Mutating a minibinder against ribosomal protein uS9

This site on small ribosomal subunit protein uS9 confronts a helical binder with mixed chemistry: strands that expose tyrosine, leucine and polar backbone groups, bordered by positively charged arginines and lysines. Covering the hydrocarbon also displaces water from polar neighbours, which then need new partners. Every structure and change in binding described here is computed from a model of the interface, not measured.

Target sequence: MADSKYVYGLGRRKSATARARLFKGKGEITINDKTASDYLDGNKTLLAEVTDPLALVNKQKDYDITIRVSGGGLSGQVDAIKLAIAKALTTEHSDLRSTLKKAEFLKRDPREKERKKYGLRSARKREQYSKR

Starting binder, 69 residues: SIEEIIRALVEEAMARGMTLDELLELVIEALARLFKEYGGGLSEDEIDDIIQEWITIVMKYWFEEEEQQ

This is the structural model for those sequences.
């Protein structure tokens, strides 16, 4: 029955898209229906990266987080997850925006200029939905 | 207004029996496609910020509508 209020965050990095739902809770994180540890194959470095935005603002134990992520590789997925969590934290706590931005969790992808340059000027053939 | 459009969208989605997850996926995908085709001059970060704003509003009206039954 508990109609739990949650906060939603969207993060996209490289080819990866992450959708995070932050529920009030105890700090449990699941990714694609697995624990974060299982999803990341026990990689402690990636696991720590996933929690970095929460650790920065001292909210690691305040939320249970359910993440749906797709696309890209595992490293890109972790980057997208971090962004999704940061977006959700900023939505719930607007006063955290500057803190998260100074720590570069909300910053532009450092390769945004390079990707924008190649992605928009790409010589690749257009897909069908742009109708050739 | 954008909020009026979103409120109507939420009401229609509920009338069709969609879940919130289905509606959010539709909104995210539609906006991402729209900005890819017509959003020249916006960076991907700016587009994602706009999408996040829409998500917040969709969820606001979804839960308001649920309370009214």
């Amino acid at each position: 029955m508990a109609d739990s209020k949650y906060v939603y965050g969207l993060g996209r990095r490289k080819s990866a898209t992450a959708r995070a739902r932050l529920f009030k809770g105890k700090g449990e994180i699941t990714i694609n229906d697995k624990t974060a540890s299982d999803y990341l194959d026990g990689n402690k470095t990636l696991l720590a990266e996933v929690t970095d935005p929460l650790a920065l603002v001292n909210k690691q134990k305040d939320y249970d987080i359910t993440i749906r992520v797709s696309g890209g590789g595992l490293s890109g997925q972790v980057d997208a997850i971090k962004l999704a969590i940061a977006k959700a934290l900023t939505t719930e706590h607007s006063d955290l925006r500057s803190t998260l931005k100074k720590a570069e969790f909300l910053k532009r992808d450092p390769r945004e200029k390079e990707r924008k340059k190649y992605g928009l000027r790409s010589a690749r053939k257009r897909e069908q939905y742009s109708k050739r | 207004s954008i909020e009026e459009i979103i409120r109507a969208l939420v009401e229609e989605a509920m009338a069709r029996g969609m879940t919130l997850d289905e509606l959010l996926e539709l909104v995210i995908e539609a906006l991402a496609r729209l900005f890819k085709e017509y959003g020249g001059g916006l960076s991907e970060d700016e587009i994602d910020d706009i999408i996040q704003e829409w998500i917040t509003i969709v969820m606001k009206y979804w839960f308001e509508e649920e309370e009214q039954q």

Initially, the binder's second and third helices lay Leu24, Ile28, Ile51, Ile55 and Met59 over target Tyr6, Tyr8 and Leu10, while binder Gln52 hydrogen-bonds to the strand backbone. Binder Asp21, Glu25, Asp48 and Asp49 form salt bridges with target Arg21, Arg19, Arg12 and Lys87, respectively. Each design mutates the parent sequence, meaning the best binder so far, and is compared with it.

1. I28E/I51V is predicted to be tolerated, with binding about level, and the parent sequence stays. In the second helix, Ile28 lies against target Tyr8, Leu10 and Arg19. Glutamate gives up Leu10 but hydrogen-bonds to Tyr8 and forms a salt bridge with Arg19. In the third helix, the smaller Val51 still reaches target Leu10. The new polar interactions may offset the lost packing.

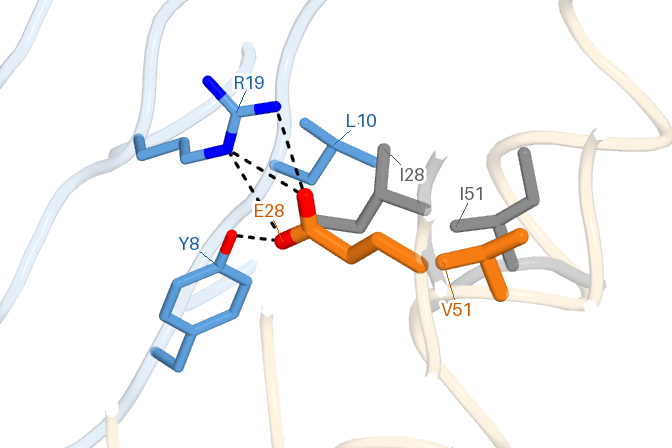
I28E/I51V beside target Tyr8, Leu10 and Arg19, with old side chains in gray, new ones in orange and target residues in blue. Dashes in these pictures mark polar contacts in a single prediction; the description keeps to bonds found in a majority of the models.

2. With D45R/D48M/E66L, computed binding goes down sharply. In the parent's third helix, Asp45 rests on target Arg108, Asp48 pairs with target Arg12, and Glu66 sits near the like-charged target Asp3. The mutant cannot be placed reliably, so its contacts are unknown. Removing three acids and adding an arginine plausibly suits this basic surface poorly.

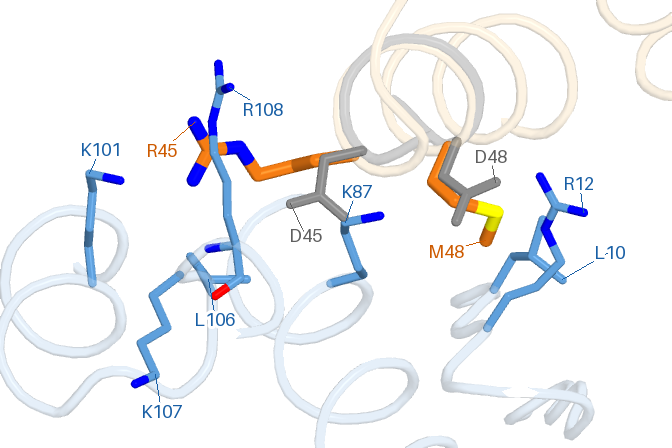
D45R/D48M overlaid on the parent's pose, among target residues including Arg12, Lys87 and Arg108.

3. Predicted affinity is far lower for D21S/E25S/L42V. Binder Asp21 and Glu25 pair with target Arg21 and Arg19 in the parent, whereas the binder's loop residue Leu42 has no lasting contact. No dependable binding geometry emerges for the mutant. Serine is short and uncharged, so loss of the salt bridges is a likely cause, though an effect of the loop mutation cannot be excluded.

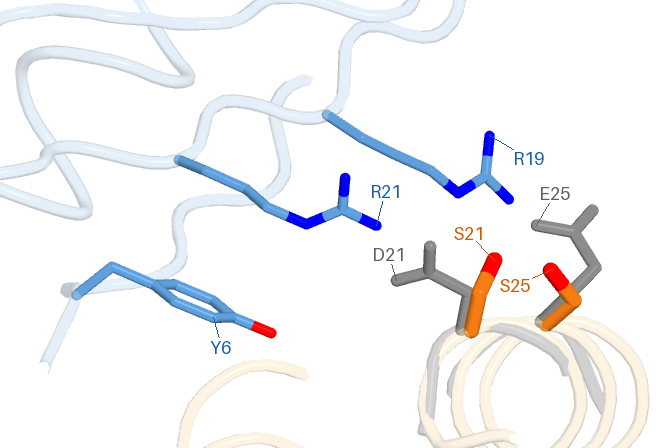
D21S/E25S superimposed on the parent's pose, with target Tyr6, Arg19 and Arg21.

4. E44Q/F63Y is predicted to be advantageous and becomes the parent sequence. Binder Glu44 lies near another acid, target Glu112, whereas neutral Gln44 leans on target Arg12. Toward the other end of the third helix, Phe63 only grazes target Asp3 and Tyr6; tyrosine, with its added hydroxyl, meets target Lys5 and hydrogen-bonds to the Tyr6 backbone. The binder shifts, bringing its Asp21, Gln52 and Thr56 against target Tyr6, Lys87 and Thr91, respectively. Either mutation, or both, could supply the gain.

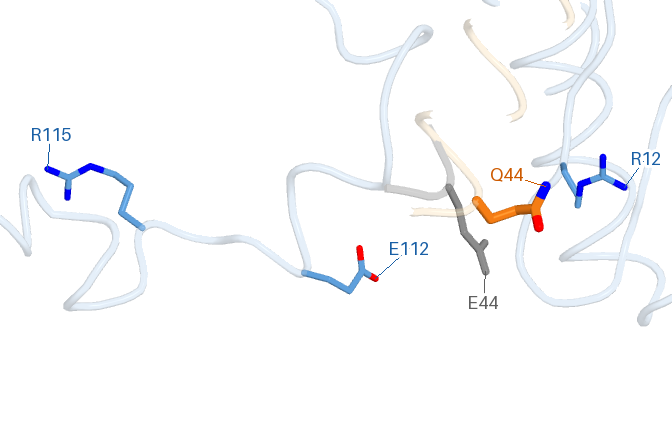
E44Q with target Arg12, Glu112 and Arg115.

5. D21Q/Q44F is predicted to be severely damaging. In the parent, Asp21 contacts and hydrogen-bonds to target Tyr6 while pairing with target Arg21, and Gln44 lies along target Arg12. Glutamine at 21 cannot form a salt bridge, and phenylalanine puts a bulky nonpolar ring in charged surroundings. Either might explain why the mutant finds no well-defined position on the target.

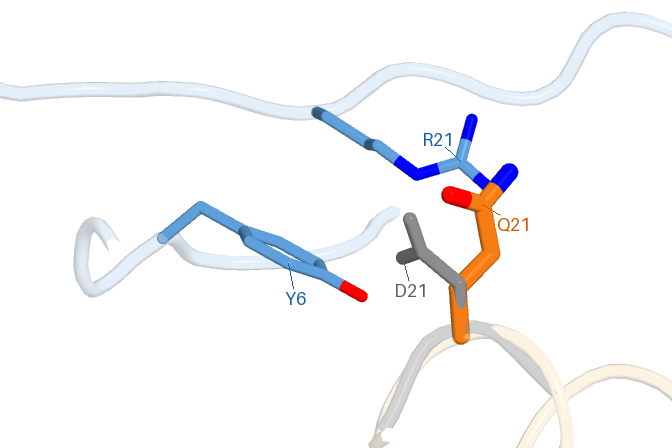
D21Q laid over the parent's pose, next to target Tyr6 and Arg21.

6. Computed binding goes down with L20F/Q44E. At binder position 20, in the second helix, phenylalanine contacts target Tyr6 just as leucine does. The restored Glu44 loses glutamine's contact with target Arg12 and finds no steady partner. Elsewhere, binder Met59 leaves target Tyr6, while binder Asp45 gains a hydrogen bond to the backbone of target Asp109. The lost packing may outweigh that bond.

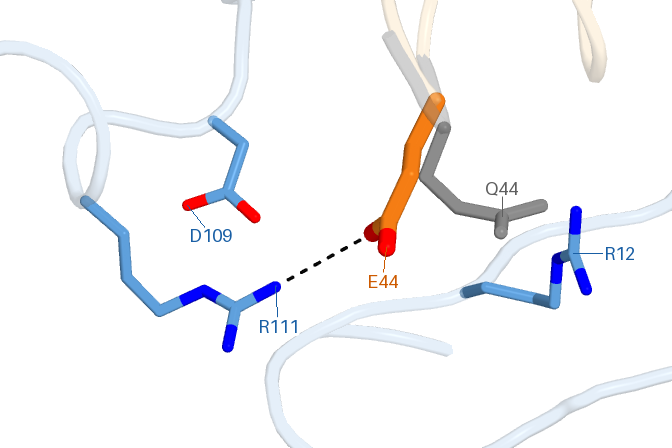
Q44E with target Arg12, Asp109 and Arg111.

7. For D21M/Q52H, predicted affinity is much lower. The parent's Gln52, midway along the third helix, hydrogen-bonds to the backbone of target Tyr8 and Leu10 and touches target Lys87. A histidine ring probably cannot reproduce the geometry of that flexible amide. Methionine at 21 also lacks the carboxylate that engages target Tyr6 and Arg21. The mutant's placement is too uncertain to show new contacts.

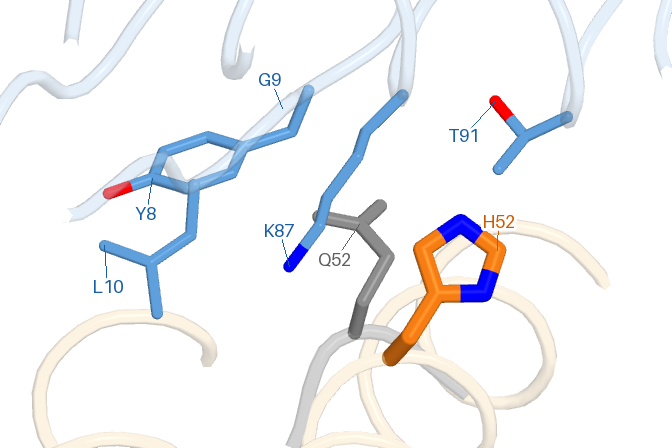
Q52H overlaid on the parent's pose, near target Tyr8, Gly9, Leu10, Lys87 and Thr91.

8. L20I/D48L is predicted to be damaging. Isoleucine, branched closer to the backbone than binder Leu20, only brushes target Tyr6. Leu48 still lies against target Arg12 but cannot keep aspartate's salt bridge. Binder Ile55 gains contact with target Leu10, apparently too little to make up for these losses.

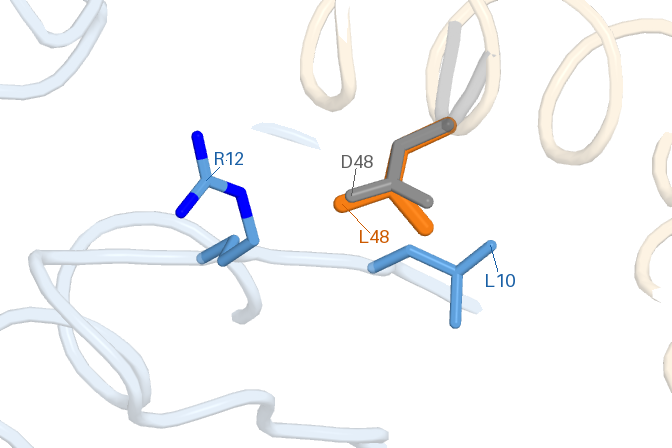
D48L by target Leu10 and Arg12, with the parent superimposed on the new pose.

9. Predicted affinity is lower with E25W/Y63H. Binder Glu25, which in this parent pairs with target Arg21, gives way to a tryptophan resting on target Arg19. His63 keeps neither tyrosine's contact with target Lys5 nor its bond to the target Tyr6 backbone, perhaps for lack of reach. The binder also moves, and its Gln52 and Thr56 lose their packing against target Lys87 and Thr91.

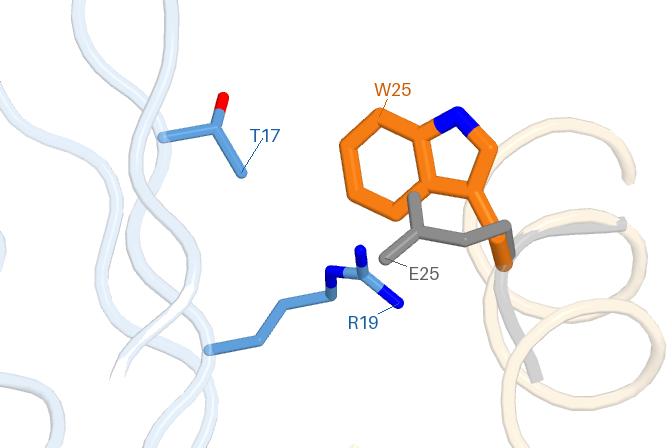
E25W near target Thr17 and Arg19, with the parent laid over the new pose.

10. Computed binding goes up with Q44E/D45E/M59N, and all three mutations are carried forward. Met59, in the third helix, covers target Tyr6, Val7 and Tyr8; asparagine instead hydrogen-bonds to the backbone of Tyr6 and Tyr8. An amide both donates and accepts hydrogen bonds, which suits an exposed strand edge. Binder Glu44 now pairs with target Arg108, whereas Glu45 loses aspartate's bridge to target Arg13 and scarcely reaches Arg108. Binder Asp21, Glu25 and Asp48 add polar links to target Tyr6, Tyr8 and Arg108, respectively. No mutation is isolated here, and Q44E also appears in design 6, so its value remains open.

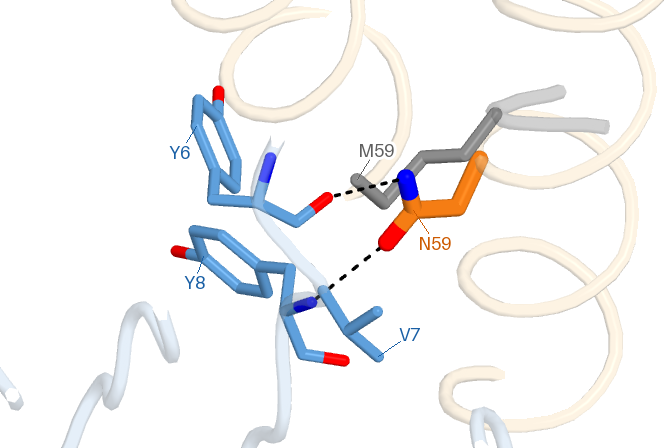
M59N alongside target Tyr6, Val7 and Tyr8.

11. E25L/Y63L sends computed binding steeply down. The parent's Glu25 hydrogen-bonds to target Tyr8 and pairs with target Arg19, while its Tyr63 engages target Lys5 and the Tyr6 backbone. Leucine side chains can make none of the polar interactions, which may be why no trustworthy complex is obtained.

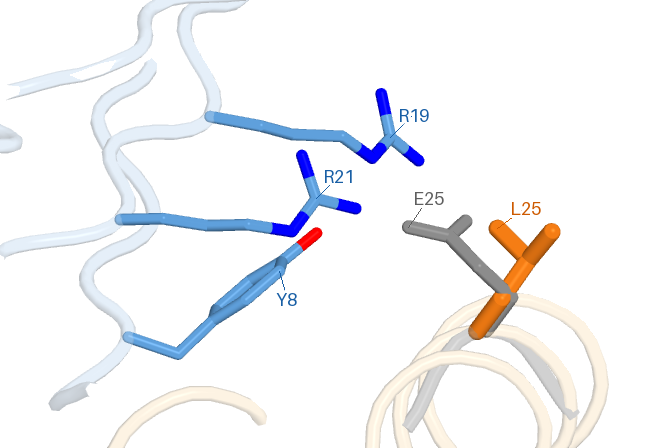
E25L placed on the parent's pose, with target Tyr8, Arg19 and Arg21.

12. E25W/E45Q is predicted to be strongly damaging, and the bound arrangement is unresolved. Binder Glu45 only skims target Arg108 in the parent, so suspicion falls more on losing Glu25 and its links to target Tyr8 and Arg19. Both mutations remove negative charge, however, and could weaken attraction to the basic site together.

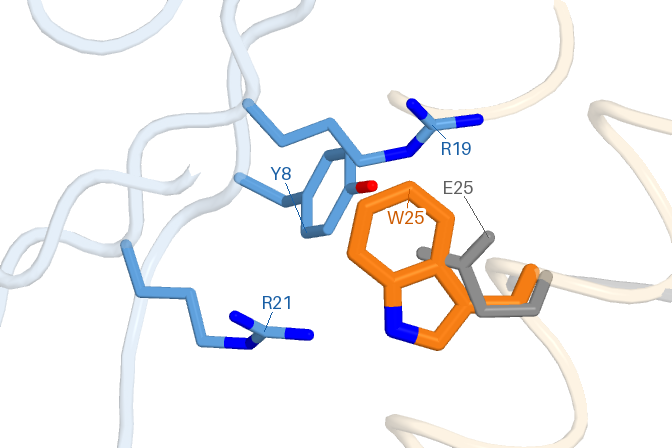
E25W superimposed on the parent's pose, beside target Tyr8, Arg19 and Arg21.

13. Predicted affinity is far lower for I28L/E45T. In the parent, Ile28 sits against target Tyr8 and Glu45 is at the fringe of target Arg108; the mutant has no reliable placement. These modest contacts do not explain so large a drop. Altered branching at 28 may matter, as may threonine's lack of charge and weaker preference for helices.

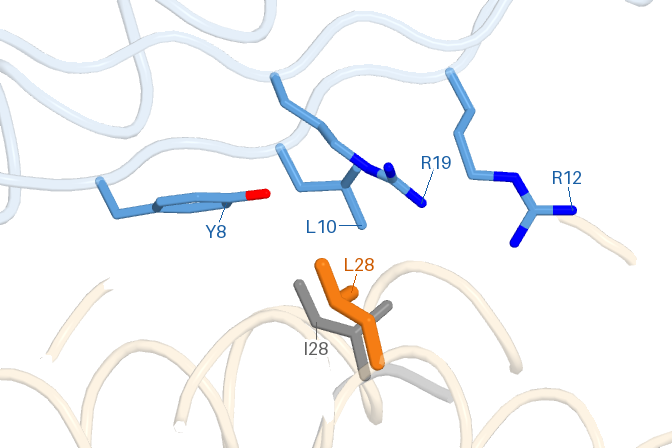
I28L among target Tyr8, Leu10, Arg12 and Arg19.

14. D48Y is predicted to be advantageous and enters the parent sequence. Binder Asp48 forms salt bridges with target Arg12 and Arg108, whereas tyrosine spreads across target Leu10, Arg12 and Thr17. The binder repositions: its Ile28 and Ile51 regain Leu10, and its Glu44 moves from Arg108 to Arg12. As the only mutation, D48Y earns the credit. Broad ring packing seems to repay the lost salt bridges, something the smaller leucine of design 8, contacting only Arg12, may not achieve.

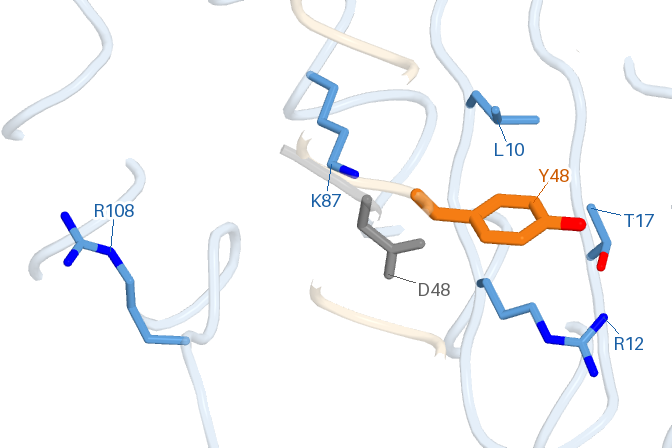
D48Y with target Leu10, Arg12, Thr17, Lys87 and Arg108.

15. With T56H/Y63E, computed binding goes down a long way. The parent's Thr56, in the third helix, fits against target Thr91 and hydrogen-bonds to it, and histidine may be too large there. Glutamate at 63 could in principle attract target Lys5, but it lacks the ring and hydroxyl with which tyrosine meets that lysine and the target Tyr6 backbone. The modelled complex is too uncertain to check either idea.

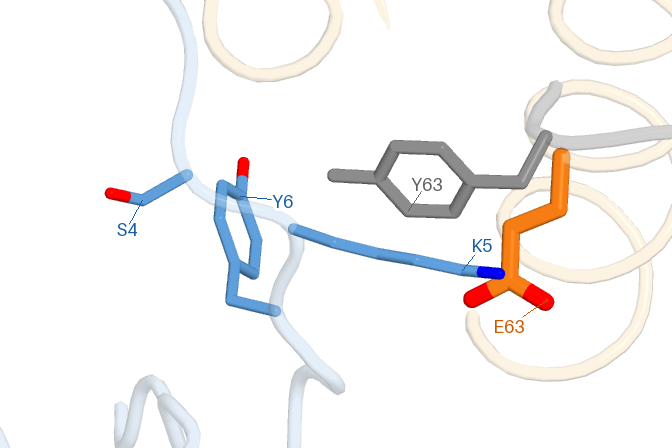
Y63E overlaid on the parent's pose, near target Ser4, Lys5 and Tyr6.

16. Predicted affinity is higher with L24F/Y61V, which becomes the parent sequence. In the second helix, Phe24 contacts the same target residues as leucine, Tyr6 and Tyr8. Binder position 61 has no persistent target contact as either tyrosine or valine. A larger aromatic face against the two target rings is a plausible source of the gain, but the unchanged contacts do not establish it.

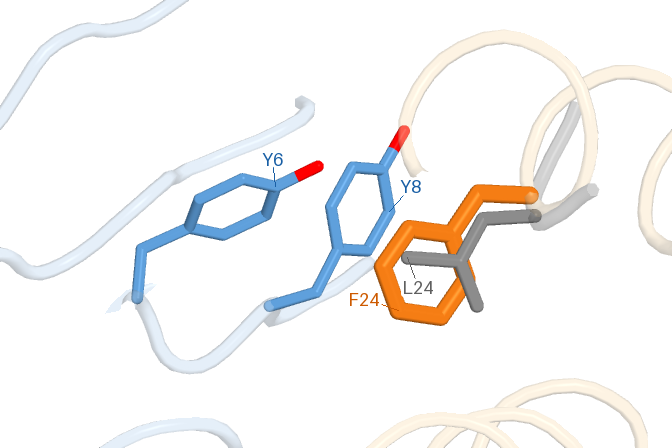
L24F next to target Tyr6 and Tyr8.

17. E37K leaves computed binding essentially unchanged and is not carried forward. Neither glutamate nor lysine at this second-helix position holds a contact with the target, and a new contact between binder Glu45 and target Asp109 brings no evident benefit. The charge reversal is probably tolerated because it lies outside the interface.

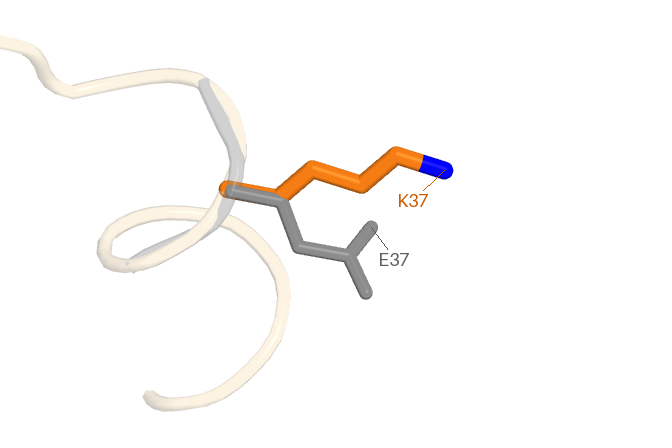
E37K with the parent laid over the new pose and no target residue near enough to draw.

The best binder overall is design 16. It carries L24F/D45E/D48Y/M59N/Y61V/F63Y, with position 44 back at glutamate. Its predicted affinity is far higher than that of the starting binder, and its interface is modelled with confidence.

Final sequence: SIEEIIRALVEEAMARGMTLDELFELVIEALARLFKEYGGGLSEEEIYDIIQEWITIVNKVWYEEEEQQ

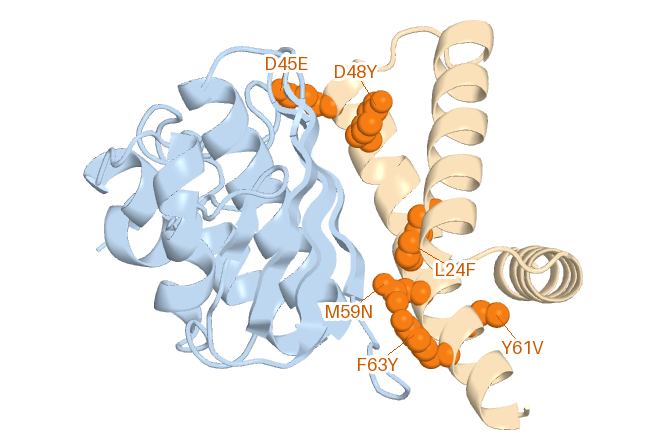
The whole final complex, with the target in pale blue, the binder in pale orange and side chains that differ from the start as orange spheres.

The predictions favor a hydrophobic, partly aromatic centre, with binder Leu20, Phe24, Ile28, Tyr48, Ile51 and Ile55 covering target Tyr6, Tyr8 and Leu10. Tyrosine at 48 has the most direct support, since the other interface preferences come from combined mutations. They also favor side chains that hydrogen-bond to the target backbone from Tyr6 to Leu10: amides at binder positions 52 and 59, and tyrosine at 63. A small hydroxyl side chain at 56 complements target Thr91.

Around this centre, the favored binder keeps acids facing basic residues: its Asp21, Glu25, Glu44 and Glu45 pair with target Arg21, Arg19, Arg12 and Arg13, respectively, and its Asp49 with target Lys87 and Arg108. The predictions argue against stripping several acids at once, and against replacing binder Asp21, Glu25, Gln52, Thr56 or Tyr63 with side chains unable to make the same polar contacts. Even swaps between leucine and isoleucine at binder positions 20 and 28 deserve caution, as both occur in designs with lower predicted affinity.